Biochemist: This site on the tail terminator protein sets exposed hydrophobic side chains beside acidic ones. How does an antibody cover the first without burying the second unpaired?

The target sequence: MARPRLELQKILKDIVPNVYFQPPNNLQMAYPCIIYARDNMDVSYADNGPYRHAIRYEVTVIDQNPDSALVDQVALLPLASHNRFFTADNLNHDVFTLYF

The starting Fv: VH: EVQLQESGPSLVKPSQTLSLTCSVTGDSESFFIWSWIRKFPGNKLEYMGYIRYRGKTYYHPSLKSRISITRDTSKNQHYLQLSSVTTEDTATYYCANGGLAYWGEGTLVTVSA VL: DIVLTQSPATLSVTPGDSVSLSCRASQSVPKLLHWYQQKSHESPRLLIKYESFLESGIPSRFSGSGSGTDFTLSINSVETEDFGMYFCQQGLKLPFTFGGGTKLEIK

The two are predicted to dock like this:
């Protein structure tokens, strides 16, 4: 069985160098970055055979640039959907759901 | 269930502007990026460009002088305009989401005098 | 632009045969290589994403593999519904590009 989180880590590192999986609250992060966390398992992707369950991830792009190209790159991934946008500490947050 | 459907004229004369509409049903704002792709005779596929939420666009460099992609969020529709067409723009035109996982049915546009 | 070269252009097989379709990229495309099927009079259908991940609803006889520049779509025991065009697509660099396609046809 593939190791989906490690594969996703590689894909996200191609988008931006700073990629953090479920970072602790006290981590000093470098920006721009992507953070991601496992959200849920979606077994609907296994309907037709002995095949792999898609895992639902929350993927957040954090960038000072309001026209961040990183947001576009995540939105262009298959099965990525944009949930919400917010600002905190002068950083733009774009939150996606991604099934991988 | 998300569905995409292209509409517009099937025949356009050279030098005119090709105008197509993509209608999205089943999800009014779930897609962040909306793409246009065309397939030429002979099975060559070309990614034409996209518009994203809040209106930022990307256009294929070879089309940049002739292409416009716009949207009307109140109608959940996205529009392709391609100006100064020639017979070489004859193709089947598709709209799709950003990740190219959901495609419309496609519409054949023939450019002929 | 990243050029994707598919081979063979046409592959004639009998149902039950196992086949492999090749896609070669002009530069490395790690993970962001996807495969589509297009049957006559239909739109492209995503089969395999991220080089090797089977899309929901696609039969397990389809599989994908690759190594950054060389990618393979395999069909184990071709069925009659599998005939049609197959395209690879890279999602690493804009503009996205597609291979020229492989036509899978009945012998």

Structural biologist: Every structure and outcome here is a computed prediction, unconfirmed by experiment. Numbering runs sequentially along each chain. Initially, the heavy chain meets target D72 and its helix, while the light chain covers target P78, F100 and E7.

Biochemist: What happens with heavy-chain G99->R and light-chain Y50->R?

Structural biologist: The glycine grazes target A75 through P78. The tyrosine lies against target I11, P78 and F100 and hydrogen-bonds to the P78 backbone. This mutant scores far below the template, our best design so far. No reliable pose emerges, perhaps because both charges face hydrophobic surface.

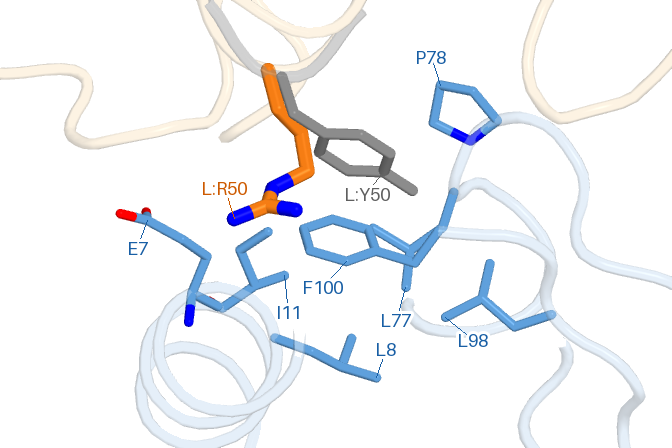
Light-chain Y50->R overlaid on the template's pose near target I11, P78 and F100, with the old side chain gray, the new orange and target residues blue. Each close-up shows one of several predicted models, with close polar atoms joined by dashes; some don't hold up in repeat predictions, and the text doesn't count them.

Biochemist: And heavy-chain Y50->T with light-chain F53->E?

Structural biologist: This tyrosine hydrogen-bonds to target D72 and touches L76; the phenylalanine rests on target E7 and F100. Predicted affinity is far lower, and the pose is uncertain. Losing two rings and placing an acid near target E7 could both contribute.

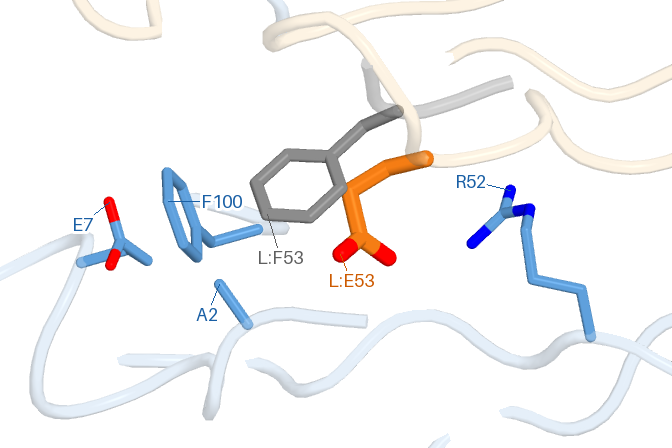
Light-chain F53->E near target E7, R52 and F100.

Biochemist: What about heavy-chain R54->F with light-chain L94->F?

Structural biologist: The arginine brushes target F85, and the leucine contacts target L76. The mutant scores below the template. Neither ring finds a steady partner, and two polar links to target D72 and one to P78 disappear, suggesting that the rings disturb the fit.

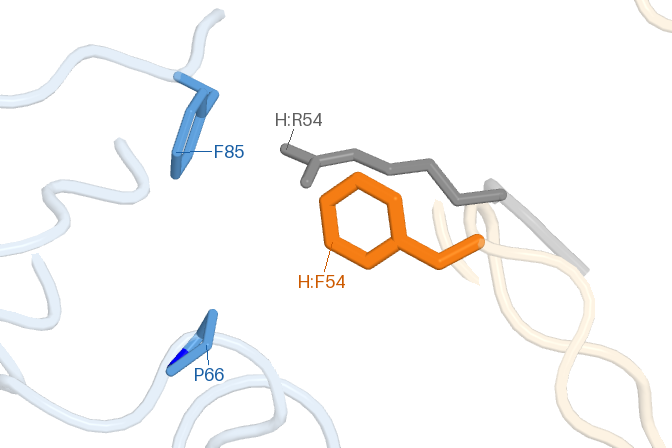
Heavy-chain R54->F near target P66 and F85.

Biochemist: How does heavy-chain R52->N with G99->W fare?

Structural biologist: The arginine forms a salt bridge with target D72, while the glycine hardly reaches the target. The mutant scores above the template and replaces it. The pose shifts: asparagine hydrogen-bonds to target D72, and tryptophan covers target L76 through L79. Added hydrophobic burial with the acid still paired may explain it, though neither edit is isolated.

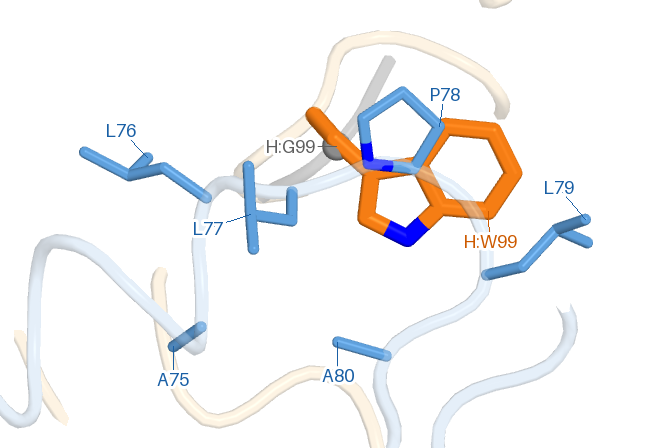
Heavy-chain G99->W beside target A75 through A80.

Biochemist: What does heavy-chain Y50->K do?

Structural biologist: The tyrosine now leans on target D72 and hydrogen-bonds to it. Predicted affinity is far lower, with no dependable pose. A complementary charge apparently cannot replace a hydroxyl held in place by a rigid ring.

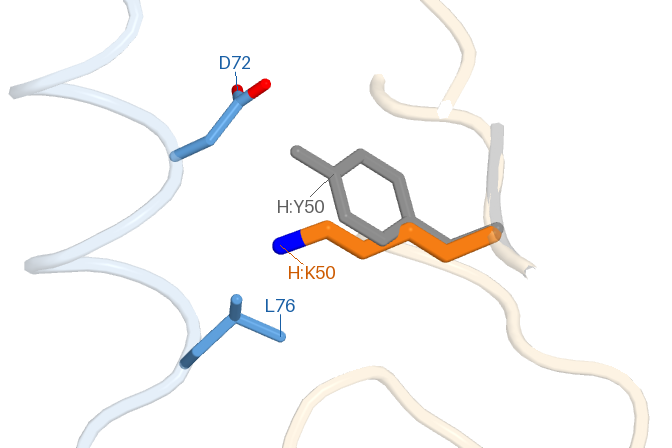
Heavy-chain Y50->K overlaid on the template's pose near target D72 and L76.

Biochemist: And heavy-chain Y53->N?

Structural biologist: That tyrosine only skims target H82, F85 and D94. Predicted affinity is higher, so this becomes the template. Asparagine makes no lasting contact, and heavy-chain W99 leaves target L76, so the contacts don't explain the gain.

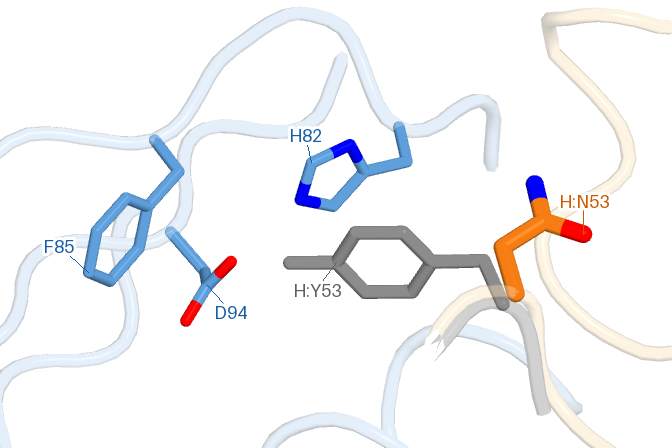
Heavy-chain Y53->N near target H82, F85 and D94.

Biochemist: What about heavy-chain F32->I with W99->A?

Structural biologist: The phenylalanine sits on target V71, A75 and H82, the tryptophan on target L77 through L79. This mutant scores far below the template. Isoleucine trades target V71 for target F96, and alanine scarcely touches anything. Either lost ring could be responsible.

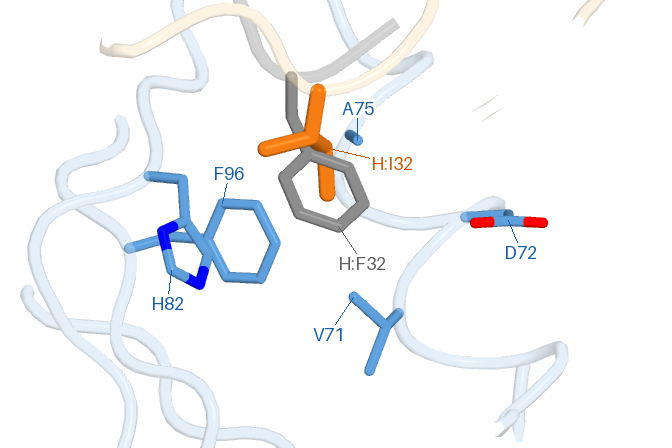
Heavy-chain F32->I among target V71, A75, H82 and F96.

Biochemist: And heavy-chain F32->W alone?

Structural biologist: Replacing the ring on target V71, A75 and H82 leaves predicted affinity about the same. Tryptophan keeps those contacts and adds a hydrogen bond to target D72, so there seems to be room for a larger aromatic. The template stays, as it does after any tie.

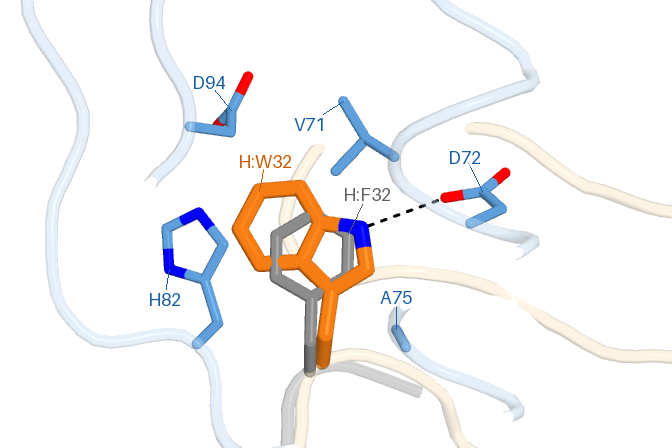
Heavy-chain F32->W among target V71, D72, A75 and H82.

Biochemist: What does light-chain H34->I do?

Structural biologist: The histidine contacts target P78. The mutant scores about level with the template. Isoleucine barely reaches that proline, but light-chain L32 now meets it, possibly compensating.

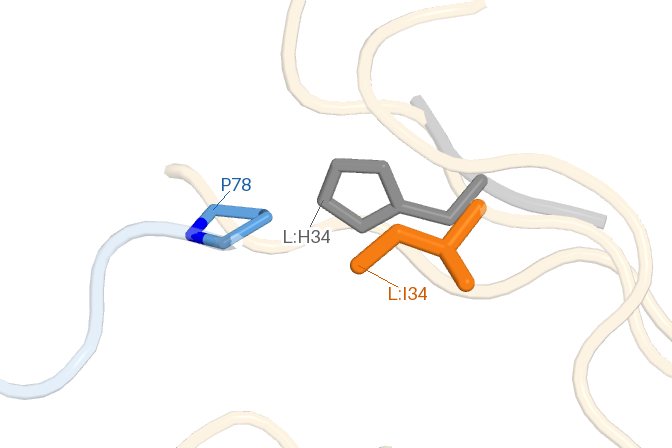
Light-chain H34->I beside target P78.

Biochemist: How about heavy-chain I33->V with W99->A?

Structural biologist: The isoleucine touches target D72, A75 and L76; the tryptophan covers target L77 through L79. Predicted affinity is essentially unchanged. Valine keeps only target L76, which heavy-chain Y50 regains, and alanine makes glancing contact. The tryptophan thus looks dispensable here, which suggests that heavy-chain F32->I drives the earlier drop.

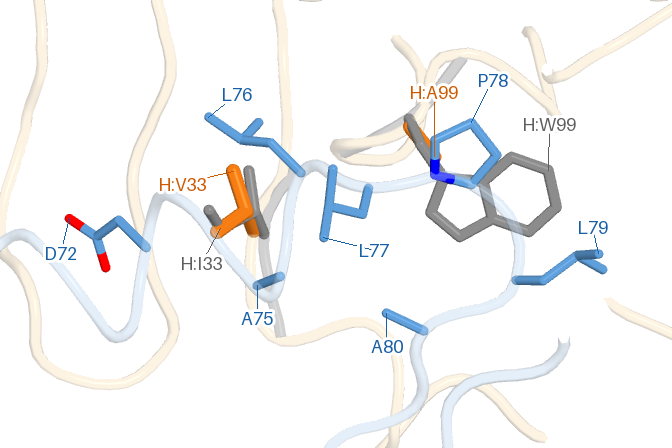
Heavy-chain W99->A and I33->V near target D72 and A75 through A80.

Biochemist: And heavy-chain K56->Y?

Structural biologist: The lysine forms a salt bridge with target D72. This mutant roughly ties with the template. Tyrosine instead lies against target D67 and hydrogen-bonds to it, plausibly an even exchange.

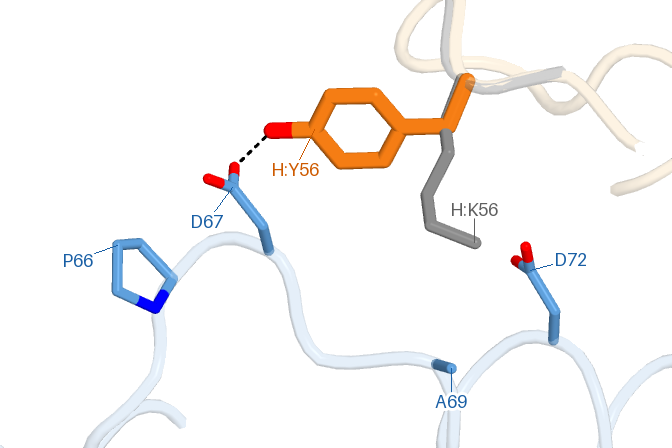
Heavy-chain K56->Y near target D67, A69 and D72.

Biochemist: What about heavy-chain G98->W with light-chain K31->Y?

Structural biologist: The glycine grazes target L76; the lysine pairs with target E7 and touches I11. Predicted affinity is far lower, and no pose is trustworthy. Crowding by tryptophan, loss of the salt bridge, or both may be the cause.

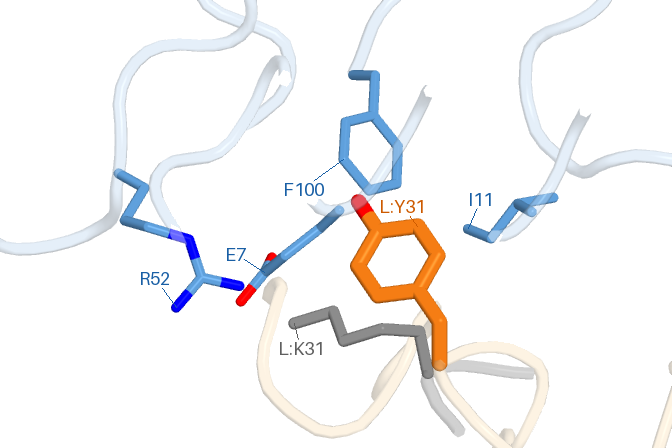
Light-chain K31->Y overlaid on the template's pose near target E7, I11 and F100.

Biochemist: How does light-chain H34->N fare?

Structural biologist: This again replaces the histidine on target P78, and it scores about the same as the template. Asparagine only brushes the proline, while heavy-chain W99 regains target L76. The histidine's contact seems to matter little.

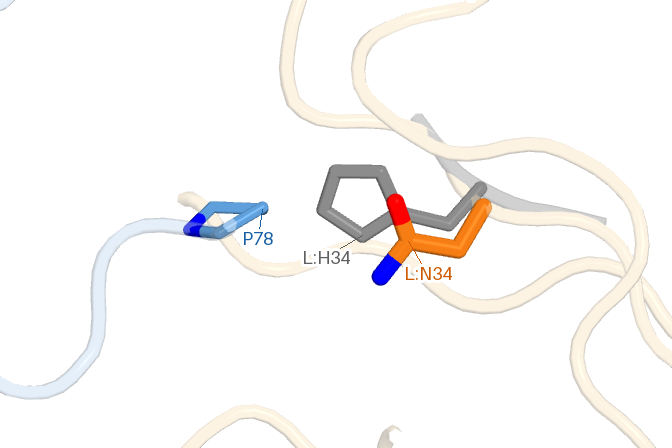
Light-chain H34->N beside target P78.

Biochemist: And light-chain L92->H?

Structural biologist: The leucine just reaches target D14. Predicted affinity hardly moves. Histidine makes fuller contact with that aspartate, perhaps too peripheral to count for much.

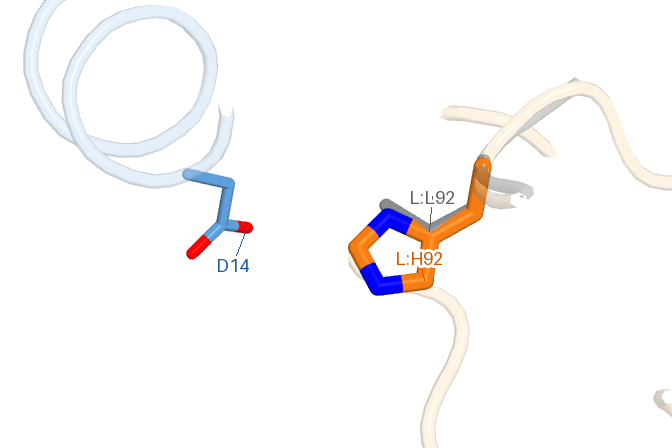
Light-chain L92->H beside target D14.

Biochemist: What happens with heavy-chain F32->P and I33->L?

Structural biologist: The phenylalanine covers target V71, A75 and H82, the isoleucine target D72, A75 and L76. The mutant scores far below the template. Leucine keeps the same partners, but proline loses target V71. The missing ring or a constrained backbone is a likely cause, though leucine may contribute.

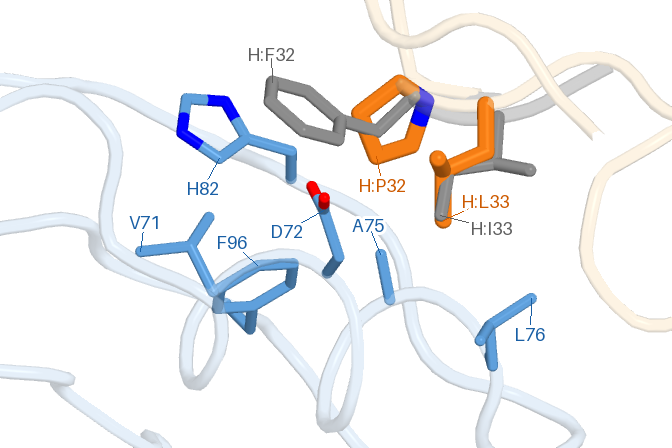
Heavy-chain F32->P and I33->L near target V71, D72, A75, L76 and H82.

Biochemist: How about light-chain L54->K with E55->H?

Structural biologist: The leucine touches target D47 and Y51, with a backbone hydrogen bond to the former; the glutamate skims target D47. Predicted affinity is about unchanged. Lysine keeps only target Y51 and histidine has no steady partner, so this edge probably contributes little.

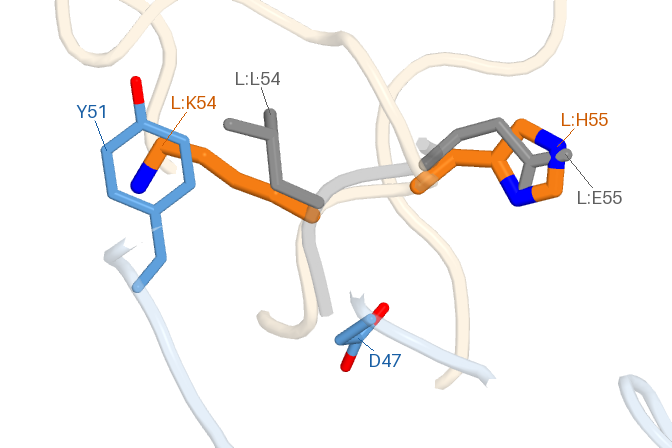
Light-chain L54->K and E55->H near target D47 and Y51.

Biochemist: And heavy-chain S30->G with K56->R?

Structural biologist: The serine has no stable contact, and the lysine pairs with target D72. This mutant scores above the template and takes its place. Glycine makes a backbone-to-backbone hydrogen bond with target H82, while arginine keeps the salt bridge and adds target A69. Glycine's flexibility and arginine's broader reach could each help, but their effects aren't separated.

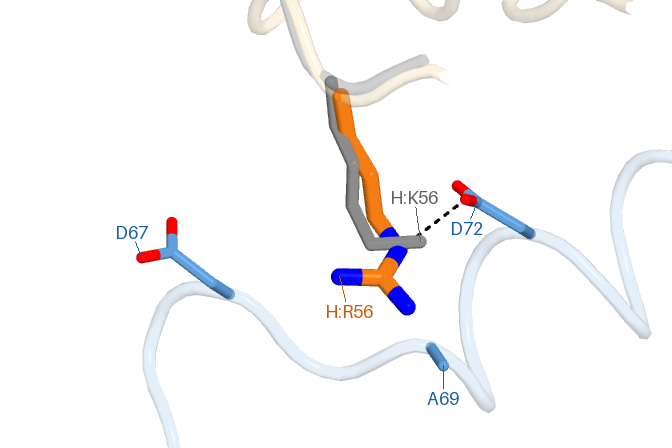
Heavy-chain K56->R near target D67, A69 and D72.

Biochemist: What about heavy-chain F32->H with I33->K?

Structural biologist: Together the old residues cover target V71, D72, A75, L76 and H82. Predicted affinity is far lower, with no reliable pose. Polar side chains are probably costly to bury on this largely hydrophobic patch, even beside an acid.

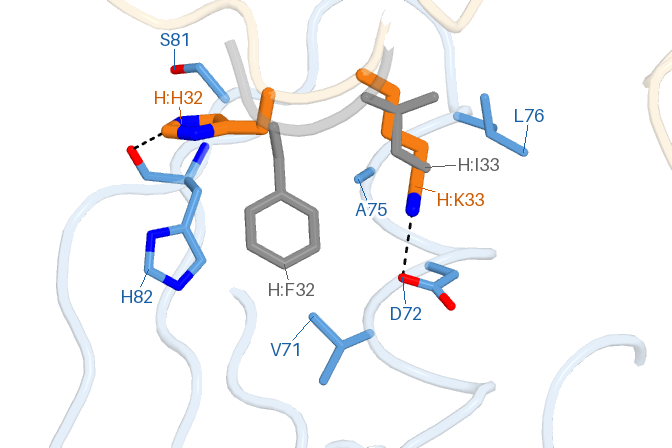
Heavy-chain I33->K and F32->H near target V71, D72, A75, L76 and H82.

Biochemist: Which design is best overall?

Structural biologist: The one carrying heavy-chain S30->G, R52->N, Y53->N, K56->R and G99->W, with the light chain unchanged. It scores far above the start, and its interface is predicted with confidence.

Its sequence: VH: EVQLQESGPSLVKPSQTLSLTCSVTGDSEGFFIWSWIRKFPGNKLEYMGYINNRGRTYYHPSLKSRISITRDTSKNQHYLQLSSVTTEDTATYYCANGWLAYWGEGTLVTVSA VL: DIVLTQSPATLSVTPGDSVSLSCRASQSVPKLLHWYQQKSHESPRLLIKYESFLESGIPSRFSGSGSGTDFTLSINSVETEDFGMYFCQQGLKLPFTFGGGTKLEIK

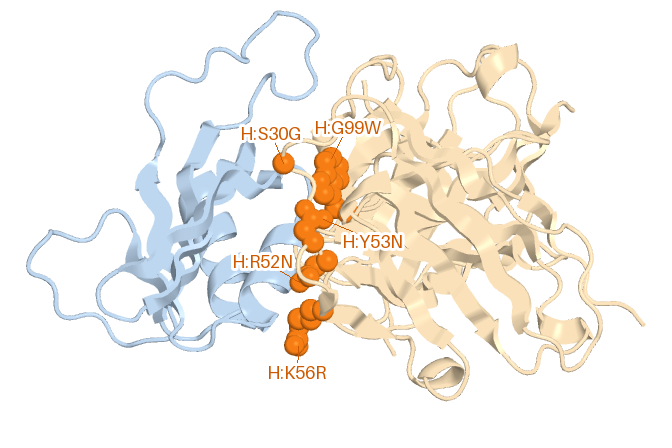
The final complex, with the target pale blue, the binder pale orange and side chains that differ from the start as orange spheres.

Biochemist: So what does this target want from a binder?

Structural biologist: The predictions favor hydrophobic cover with well-placed partners for the acids. On the helix, that means an aromatic, phenylalanine or tryptophan, at heavy-chain 32 over target V71, A75 and H82, and isoleucine or valine at heavy-chain 33 against target L76. Heavy-chain Y50, N52 and R56 surround target D72 with hydrogen bonds and a salt bridge. Asparagine is favored over tyrosine at heavy-chain 53, and heavy-chain G30 bonds to the target's backbone.

Light-chain Y50 and F53 cover target P78 and F100 between them, light-chain L94 and F96 meet target L76, and light-chain K31 pairs with target E7. Heavy-chain W99 covers target L77 through L79, although alanine can be tolerated there, and light-chain 34, 54, 55 and 92 look permissive.

The predictions argue against lysine at heavy-chain 50. Less certainly, because those edits come in pairs, they also disfavor charges in place of the hydrophobic contacts, loss of the light-chain K31 salt bridge, and bulky rings at heavy-chain 98 or light-chain 94.